Designing a nanobody against SKP1-like protein 1A

How does a binder grip a surface that mixes negative charge with oily side chains? This site on SKP1-like protein 1A, from Ipomoea, spreads many glutamates across its strands and helices, with phenylalanines and other nonpolar residues among them. A partner must cover the nonpolar parts while leaving the carboxylates either water or polar company. Here, every structure and every verdict on binding comes from calculation, with no experiment behind it.

The target sequence is MSSSGANDGEKMVRLRTNDGEEFEVAESVAALSQTIKFVVEDSSMGENSVIPLPKVDGETLAKILEYCEVHTAAGKTNAEKKEFDQKFVEVEQAELYVLLTAADYLAISELKEKLVRRVVDMIKGKTPEEIRKTFNMENDLSPEEEEEIRNENPWAL

The starting nanobody is QVQLQESGGGLVQAGGSLRLSCAASGRTSSINSIGWFRQAPGKEREFVATVRLNAPLRVYADFVKGRFTLSRDNAKNMVYLQMNSLKPEDTAVYYCGALLDELLSLKPEYYDYWGQGTQVTVSS

In silico complex, binder last:
């Protein structure tokens, strides 16, 4: 039975990203992440405790939690969720890699599977050289950005 | 089509408190999030805090350190920012912004409508 207490009355989880942003989110939304769920269930921490998420920044977590909110929201139809998911994975290659890394860290299995499927679609039919080009040399990458990607993805060389 | 009005700014001594209000009118059912940003002279707008209007999600900037609390009254289309333990570095014009195209964002360039701003001045 739904409560008239609205969203402000739900049990909240506090999360801190690697750039210091602090999120307050409903436990039901955050629990789509098995990483967060495990900490919440295993912890004797009080209501004021903060769960650090050292491998994700604030903007990435905001996007991930947007996905989690849509998939836990009362009143969203399966069609609305599918439409959201299609738009969610239609991002540039660099952002897709960031989201996939975050979804893997947070252990959000359904999101990870959707992102992996999108990666597979992007590389389908490409040679290893074409794949390296897709991930290493974007048209709008600066020399500094290319060096950063190279250092983070040594297998792509 | 959305109008935002901030209020509650003023002059306060360090360690003091202020409560900012953001009143939304117009096509308020289209608003996904209300965010607070601040701007000191010569600086760009800096994220302070944001709240989803119809979901249990709030985000606070690193510098807030638990000193500020967002709350909302959806029946009145109001969002409040309670600011405690104020520091001289908190001196700025505070703006509320409305986000319509995305559900949530920490970046001011994604916000579609803005209020006029309210000055907060914290004396040492």
């Amino acid at each position: 039975m739904s409560s008239s207490g609205a969203n402000d009355g739900e049990k909240m989880v506090r999360l801190r990203t690697n750039d210091g942003e602090e999120f307050e989110v409903a436990e039901s939304v955050a629990a789509l992440s098995q990483t967060i769920k495990f900490v919440v269930e295993d912890s004797s921490m009080g209501e004021n405790s903060v769960i650090p998420l050292p491998k994700v920044d604030g903007e990435t977590l905001a996007k991930i939690l947007e996905y989690c909110e849509v998939h836990t929201a009362a009143g969203k139809t399966n069609a609305e969720k599918k439409e959201f998911d299609q738009k969610f994975v239609e991002v540039e290659q660099a952002e897709l890699y960031v989201l996939l890394t975050a979804a893997d860290y947070l252990a959000i299995s359904e999101l990870k599977e959707k992102l992996v499927r999108r990666v597979v679609d992007m590389i389908k039919g490409k040679t290893p050289e074409e794949i390296r080009k897709t991930f290493n040399m974007e048209n709008d990458l600066s020399p500094e950005e290319e060096e950063e990607i190279r250092n983070e993805n040594p297998w792509a060389l | 089509q959305v109008q935002l009005q901030e209020s509650g700014g003023g002059l306060v001594q360090a360690g003091g408190s202020l409560r900012l209000s953001c009143a939304a009118s117009g096509r308020t059912s289209s608003i996904n999030s209300i965010g607070w940003f601040r701007q000191a002279p010569g600086k760009e707008r800096e994220f302070v805090a944001t709240v989803r209007l119809n979901a249990p999600l709030r985000v606070y900037a690193d510098f807030v350190k638990g000193r500020f609390t967002l709350s909302r009254d959806n029946a009145k289309n109001m969002v409040y920012l309670q600011m405690n333990s104020l520091k001289p570095e908190d001196t700025a014009v505070y703006y509320c912004g409305a986000l319509l195209d995305e559900l949530l964002s920490l970046k001011p360039e994604y916000y579609d409508y803005w209020g006029q701003g309210t000055q907060v001045t914290v004396s040492s």

Residues are numbered sequentially along each chain, without an antibody numbering scheme. At the start, the binder's CDR2 and nearby framework run along a target strand, forming backbone hydrogen bonds with Glu22 and Glu24, while CDR3 rests against the helix bearing the target's Glu59, Ala62 and Glu66. Each round mutates the running best and is compared with it.

1. What does L106Y, in the binder's CDR3, do? It is predicted to destabilize the complex greatly. The original Leu106 lies against the target's Glu21 and Gly58, and its backbone hydrogen-bonds to the target's Glu59. With tyrosine, no reliable binding arrangement emerges. A glycine on a helix leaves a shallow space for a partner's side chain, and a long, rigid ring may not fit there. The starting design remains the running best.

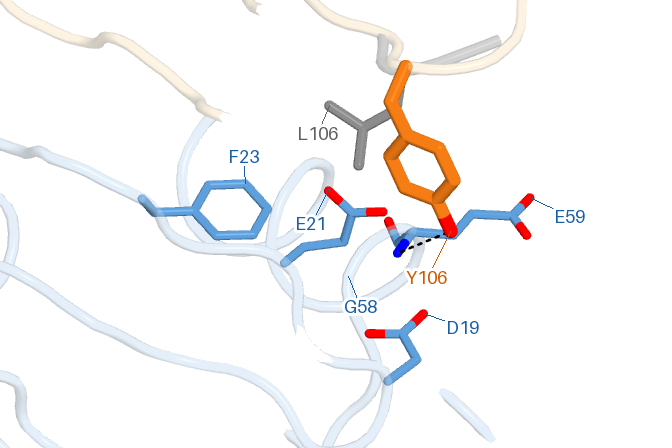
L106Y is shown near the target's Glu21, Gly58 and Glu59, with the old side chain gray, the new one orange and target residues blue. Dashes in these pictures mark polar contacts in a single prediction; the text goes by what most predictions agree on, which may be fewer bonds.

2. How do L57Y in CDR2 and K107L in CDR3 fare together? The pair is predicted to destabilize the complex severely, and neither is kept. The binder's Leu57 normally nestles against the target's Val25 and Leu65, and its Lys107 lies against the target's Glu59. The variant has no dependable placement on the target. Tyrosine could crowd the nonpolar patch, and leucine removes a positive charge beside an acid, but this round cannot divide the blame.

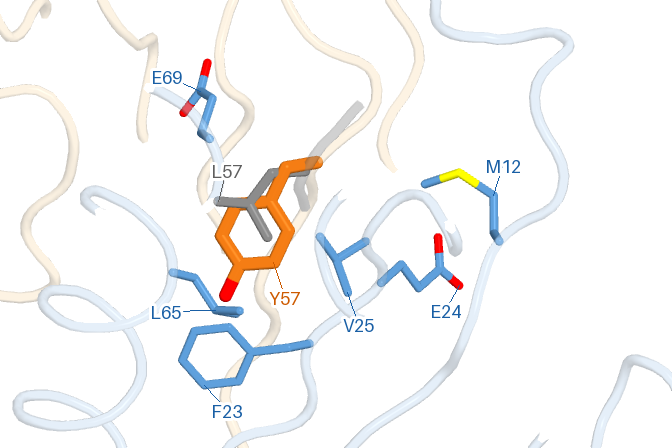
L57Y is shown near the target's Phe23, Val25 and Leu65, with the variant overlaid on the earlier design's pose.

3. What happens with L106V, which puts a smaller side chain in CDR3? A large destabilization of the complex is predicted, so leucine stays. The contacts of the binder's Leu106 with the target's Glu21, Gly58 and Glu59 again give way to an uncertain arrangement. Valine is shorter and branches next to the backbone, so it may not reach as far. Taken with tyrosine, it suggests that this position needs a particular shape as well as nonpolar character.

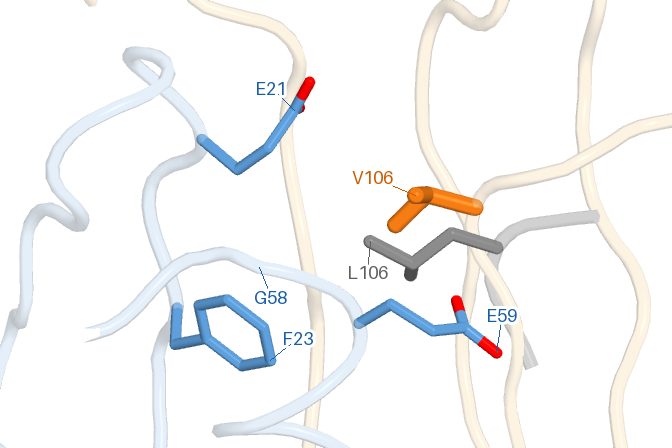
L106V is shown with the target's Glu21, Phe23, Gly58 and Glu59.

4. What comes of N32R, in the binder's CDR1? It is predicted to stabilize the complex greatly and becomes the running best. Neither asparagine nor arginine touches the target consistently at this stage. The one new contact lies elsewhere, between the binder's Leu103 and the target's Phe88. Positive charge may suit the acidic surface from a distance, or the loops may settle differently, but the contacts alone do not account for so large a gain.

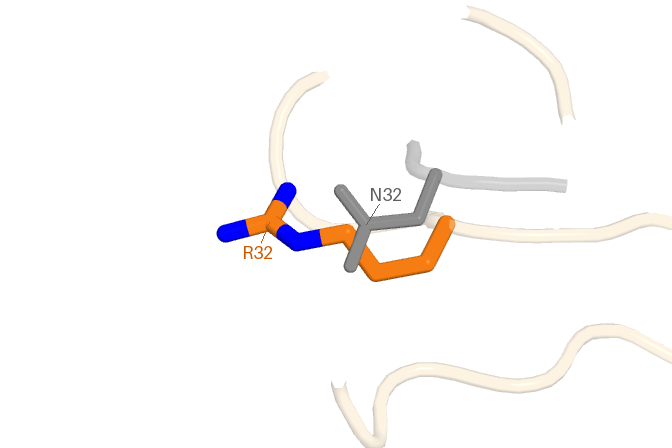
N32R is shown with no target residue near enough to draw.

5. How does the complex respond to S105D in CDR3? The mutation is predicted to destabilize it sharply and is discarded. The binder's Ser105 hydrogen-bonds to the target's Glu59, whereas the aspartate variant cannot be placed with confidence. A serine hydroxyl can donate a hydrogen bond to a carboxylate. An ionized aspartate cannot, and it brings a like charge, so repulsion and the lost bond are both plausible causes.

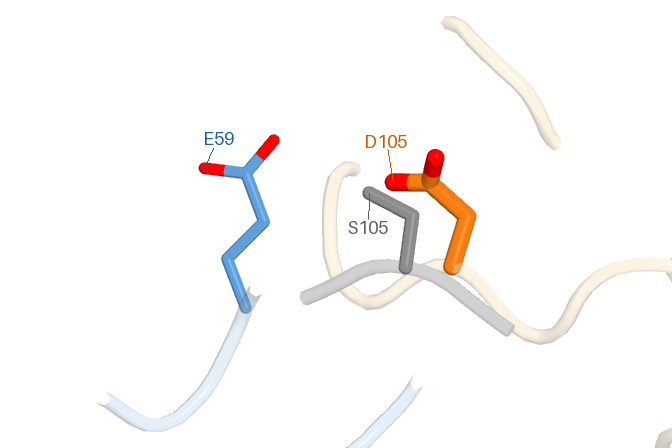
S105D is shown beside the target's Glu59.

6. Does R58K, an exchange of positive residues in CDR2, make a difference? It is predicted to stabilize the complex, and the running best now includes it. By this stage the binder's Arg58 makes both a backbone hydrogen bond and a salt bridge with the target's Glu24. Lysine keeps the backbone bond but loses the salt bridge. That change does not explain the improvement, though it suggests that this particular ion pair is dispensable.

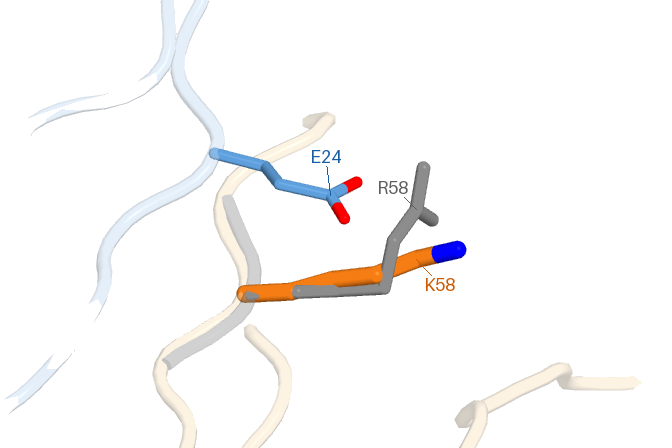
R58K is shown beside the target's Glu24.

7. What is the effect of L103I in CDR3? The complex is predicted to be stabilized, so isoleucine is carried forward. The binder's Leu103 touches the target's Glu66, Phe84 and Phe88. Isoleucine keeps both phenylalanines, leaves Glu66, and meets the target's Lys63 and Lys87, while the binder's Asp101 gains a salt bridge with Lys87. The different branching probably fits better among the aromatic rings and the hydrocarbon stems of the lysines, and the new ion pair may help too.

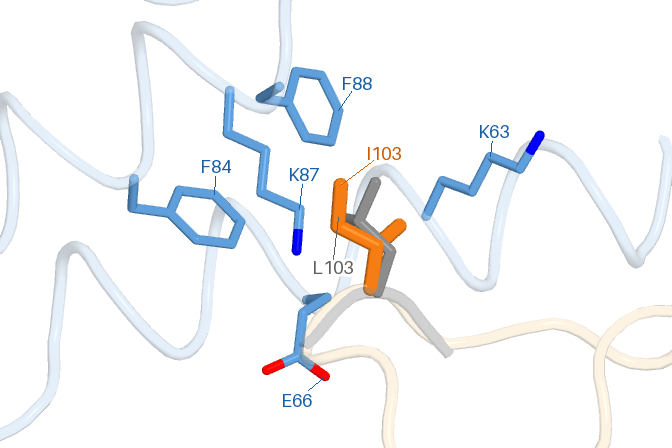
L103I is shown among the target's Lys63, Glu66, Phe84, Lys87 and Phe88.

8. Where does Y110R, farther along CDR3, leave the design? It is predicted to destabilize the complex heavily, and tyrosine is retained. The binder's Tyr110 has no lasting contact with the target, yet the arginine variant finds no convincing way to sit on it. Interface contacts cannot explain this. The ring may support the shape of CDR3 from within the nanobody, and extra positive charge is evidently no general recipe for this acidic site.

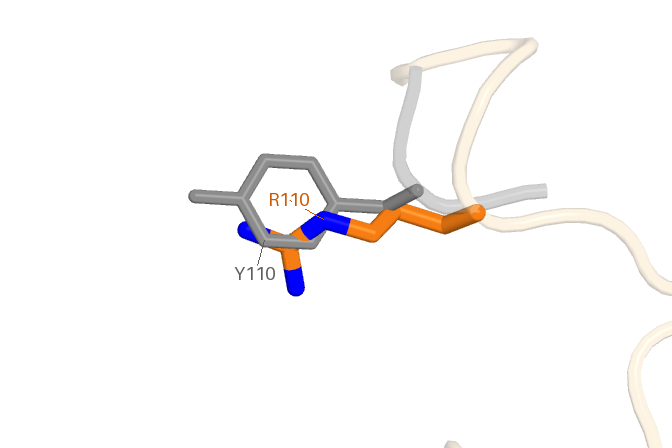
Y110R is shown with no target residue in drawing range.

9. What follows from S30G in CDR1? The predicted stability of the complex is essentially unchanged, and the running best keeps serine. Neither residue at binder position 30 makes a persistent contact with the target. Glycine removes a hydroxyl-bearing side chain and frees the backbone, but neither change appears to matter at this spot.

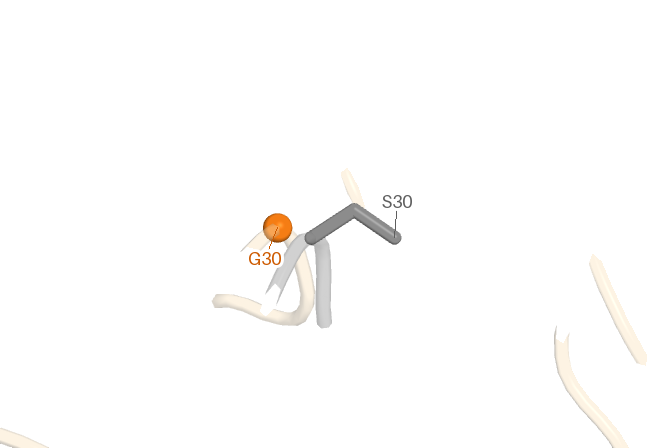
S30G is shown with no target residue close enough to include.

10. What do V59R in CDR2 and S105G in CDR3 do in combination? Together they are predicted to destabilize the complex greatly, and both are dropped. The binder's Val59 normally rests on the target's Phe23, and its Ser105 hydrogen-bonds to the target's Glu59. No trustworthy arrangement is found for the variant. Arginine puts a long, charged group where a compact nonpolar one sat, and glycine removes the hydroxyl, so either could be responsible. The result fits a need for serine suggested by round 5, without proving it.

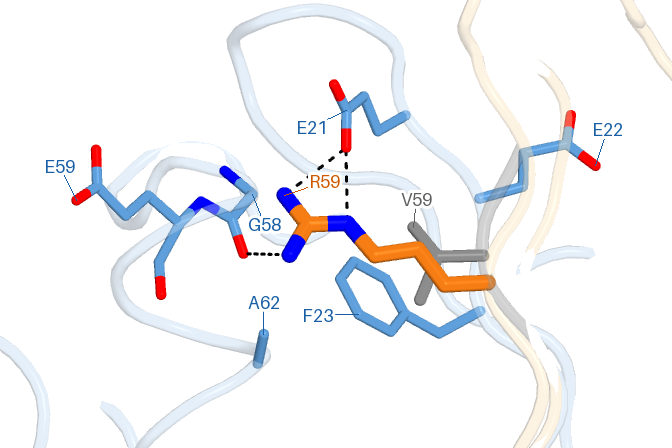
V59R is shown near the target's Glu21, Phe23, Glu59 and Ala62.

11. How does P56L in CDR2 compare with the running best? It is predicted to leave the complex about as stable as before and is not adopted. The binder's Pro56 touches the target's Met12. Leucine preserves that contact and also reaches the target's Glu10. Either nonpolar side chain seems adequate beside methionine, and brushing an acidic loop residue apparently adds little.

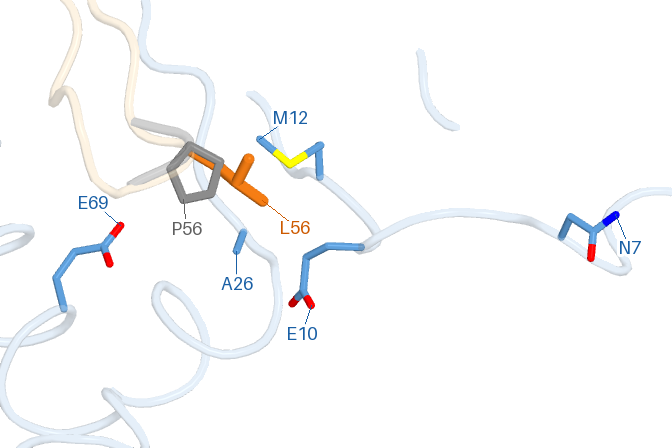
P56L is shown near the target's Glu10, Met12 and Ala26.

12. What about A55R, also in CDR2? No appreciable change in the stability of the complex is predicted, so the running best stands. The binder's Ala55 only grazes the target's Glu69. Arginine lies against that residue and forms salt bridges with both it and the target's Glu66. However, it also approaches the target's positively charged Lys76, and the binder's Leu57 loses contact with the target's Leu65. These costs may cancel the benefit of the new ion pairs.

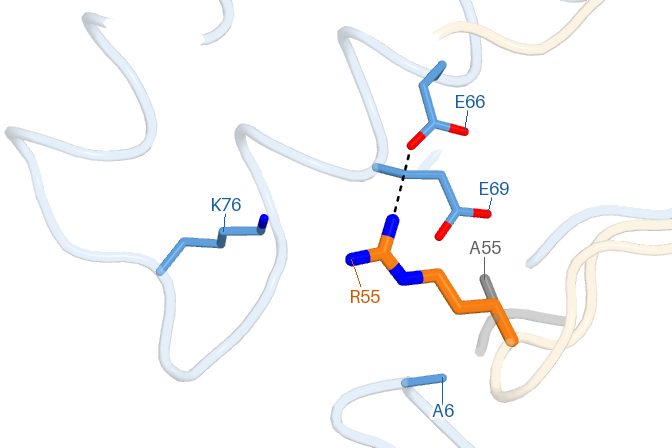
A55R is shown with the target's Glu66, Glu69 and Lys76.

13. What results when S33A in CDR1 accompanies A55S in CDR2? The two are predicted to stabilize the complex, and both enter the running best. Binder position 33 has no regular target contact before or after. At position 55, alanine's glancing touch becomes a serine hydrogen bond to the target's Glu69. The binder's Arg32 also gains a salt bridge with the target's Glu66, and its Arg52 now rests against Glu69. A small donor plausibly suits this acidic spot, but S33A could help by adjusting CDR1, so neither mutation can take the credit alone.

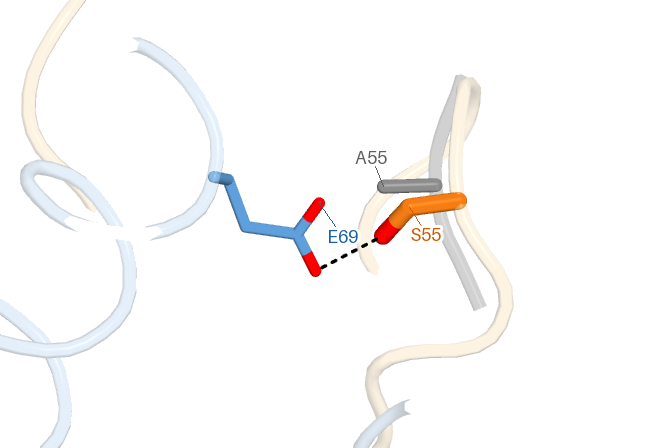
A55S is shown beside the target's Glu69.

14. How does S55D in CDR2 turn out? It is predicted to destabilize the complex by a wide margin, and serine stays. The binder's Ser55 hydrogen-bonds to the target's Glu69, while the aspartate variant has no well-defined position on the target. Alanine, arginine and serine are all accommodated here, so neither size nor a missing hydrogen bond is a sufficient explanation. Repulsion between carboxylates is the likeliest one.

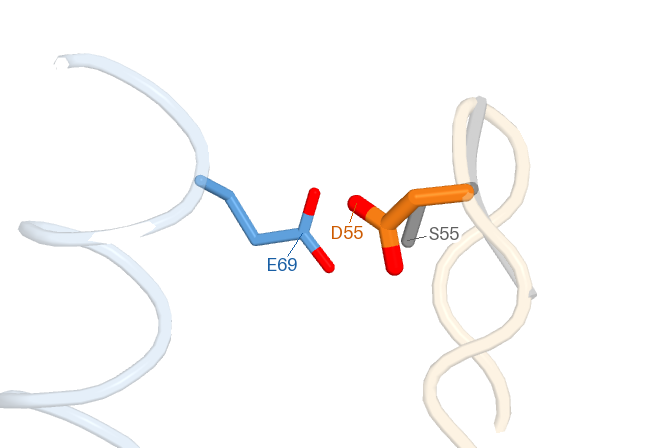
S55D is shown beside the target's Glu69, with the variant superimposed on the earlier design's pose.

15. What does L57A do in CDR2? The prediction is a large destabilization of the complex, and the mutation is set aside. The binder's Leu57 covers the target's Val25 and Leu65, and with alanine the modelled arrangement becomes unreliable. A methyl group probably cannot span this nonpolar patch between strand and helix. Unlike round 2, this round isolates the position and points to leucine's own contribution.

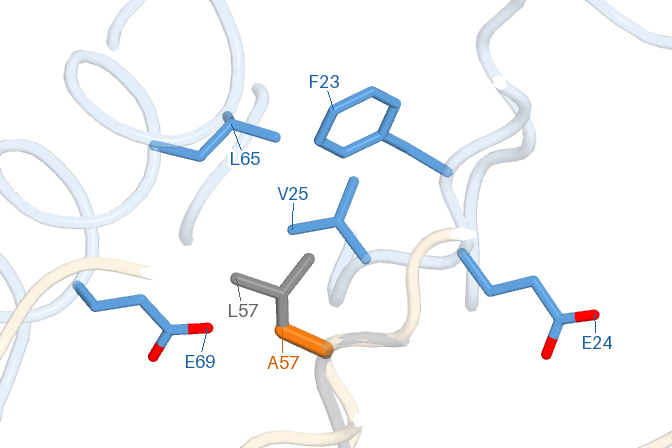
L57A is shown near the target's Phe23, Val25 and Leu65, with the variant placed on the earlier design's pose.

The best design overall comes from round 13 and carries N32R, S33A, A55S, R58K and L103I. Its complex is predicted to be far more stable than the starting one, and its interface is modelled with confidence.

Its sequence is QVQLQESGGGLVQAGGSLRLSCAASGRTSSIRAIGWFRQAPGKEREFVATVRLNSPLKVYADFVKGRFTLSRDNAKNMVYLQMNSLKPEDTAVYYCGALLDEILSLKPEYYDYWGQGTQVTVSS

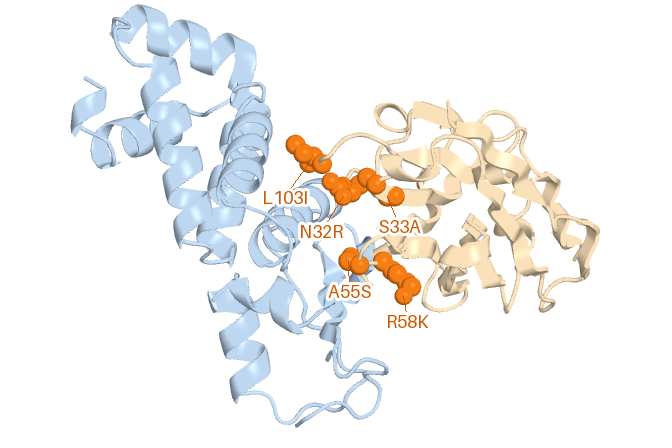
The final complex is shown with the target pale blue, the binder pale orange and the side chains that differ from the start as orange spheres.

What, then, does this target want from a binder? The predictions favor well-fitted nonpolar side chains: leucine at binder position 57 against the target's Val25 and Leu65, leucine at 106 over the target's Gly58, and isoleucine at 103 against the target's Phe84 and Phe88. The binder's Val59 covers the target's Phe23, though it is never tested alone. Backbone hydrogen bonds from the binder's Lys58 and Tyr60 hold the target's strand at Glu24 and Glu22.

Around these contacts, the predictions favor donors and well-placed charges. The binder's Ser105 and Ser55 face the target's Glu59 and Glu69, its Arg32 and Arg52 pair with the target's Glu66, and Arg52 also pairs with Glu69. The binder's Asp101 meets the target's Lys87. They disfavor aspartate at binder positions 55 and 105, tyrosine or valine at 106, alanine at 57, and arginine in place of Tyr110. Binder positions 30 and 56 tolerate the mutations tried, and an added salt bridge does not by itself guarantee stronger predicted binding.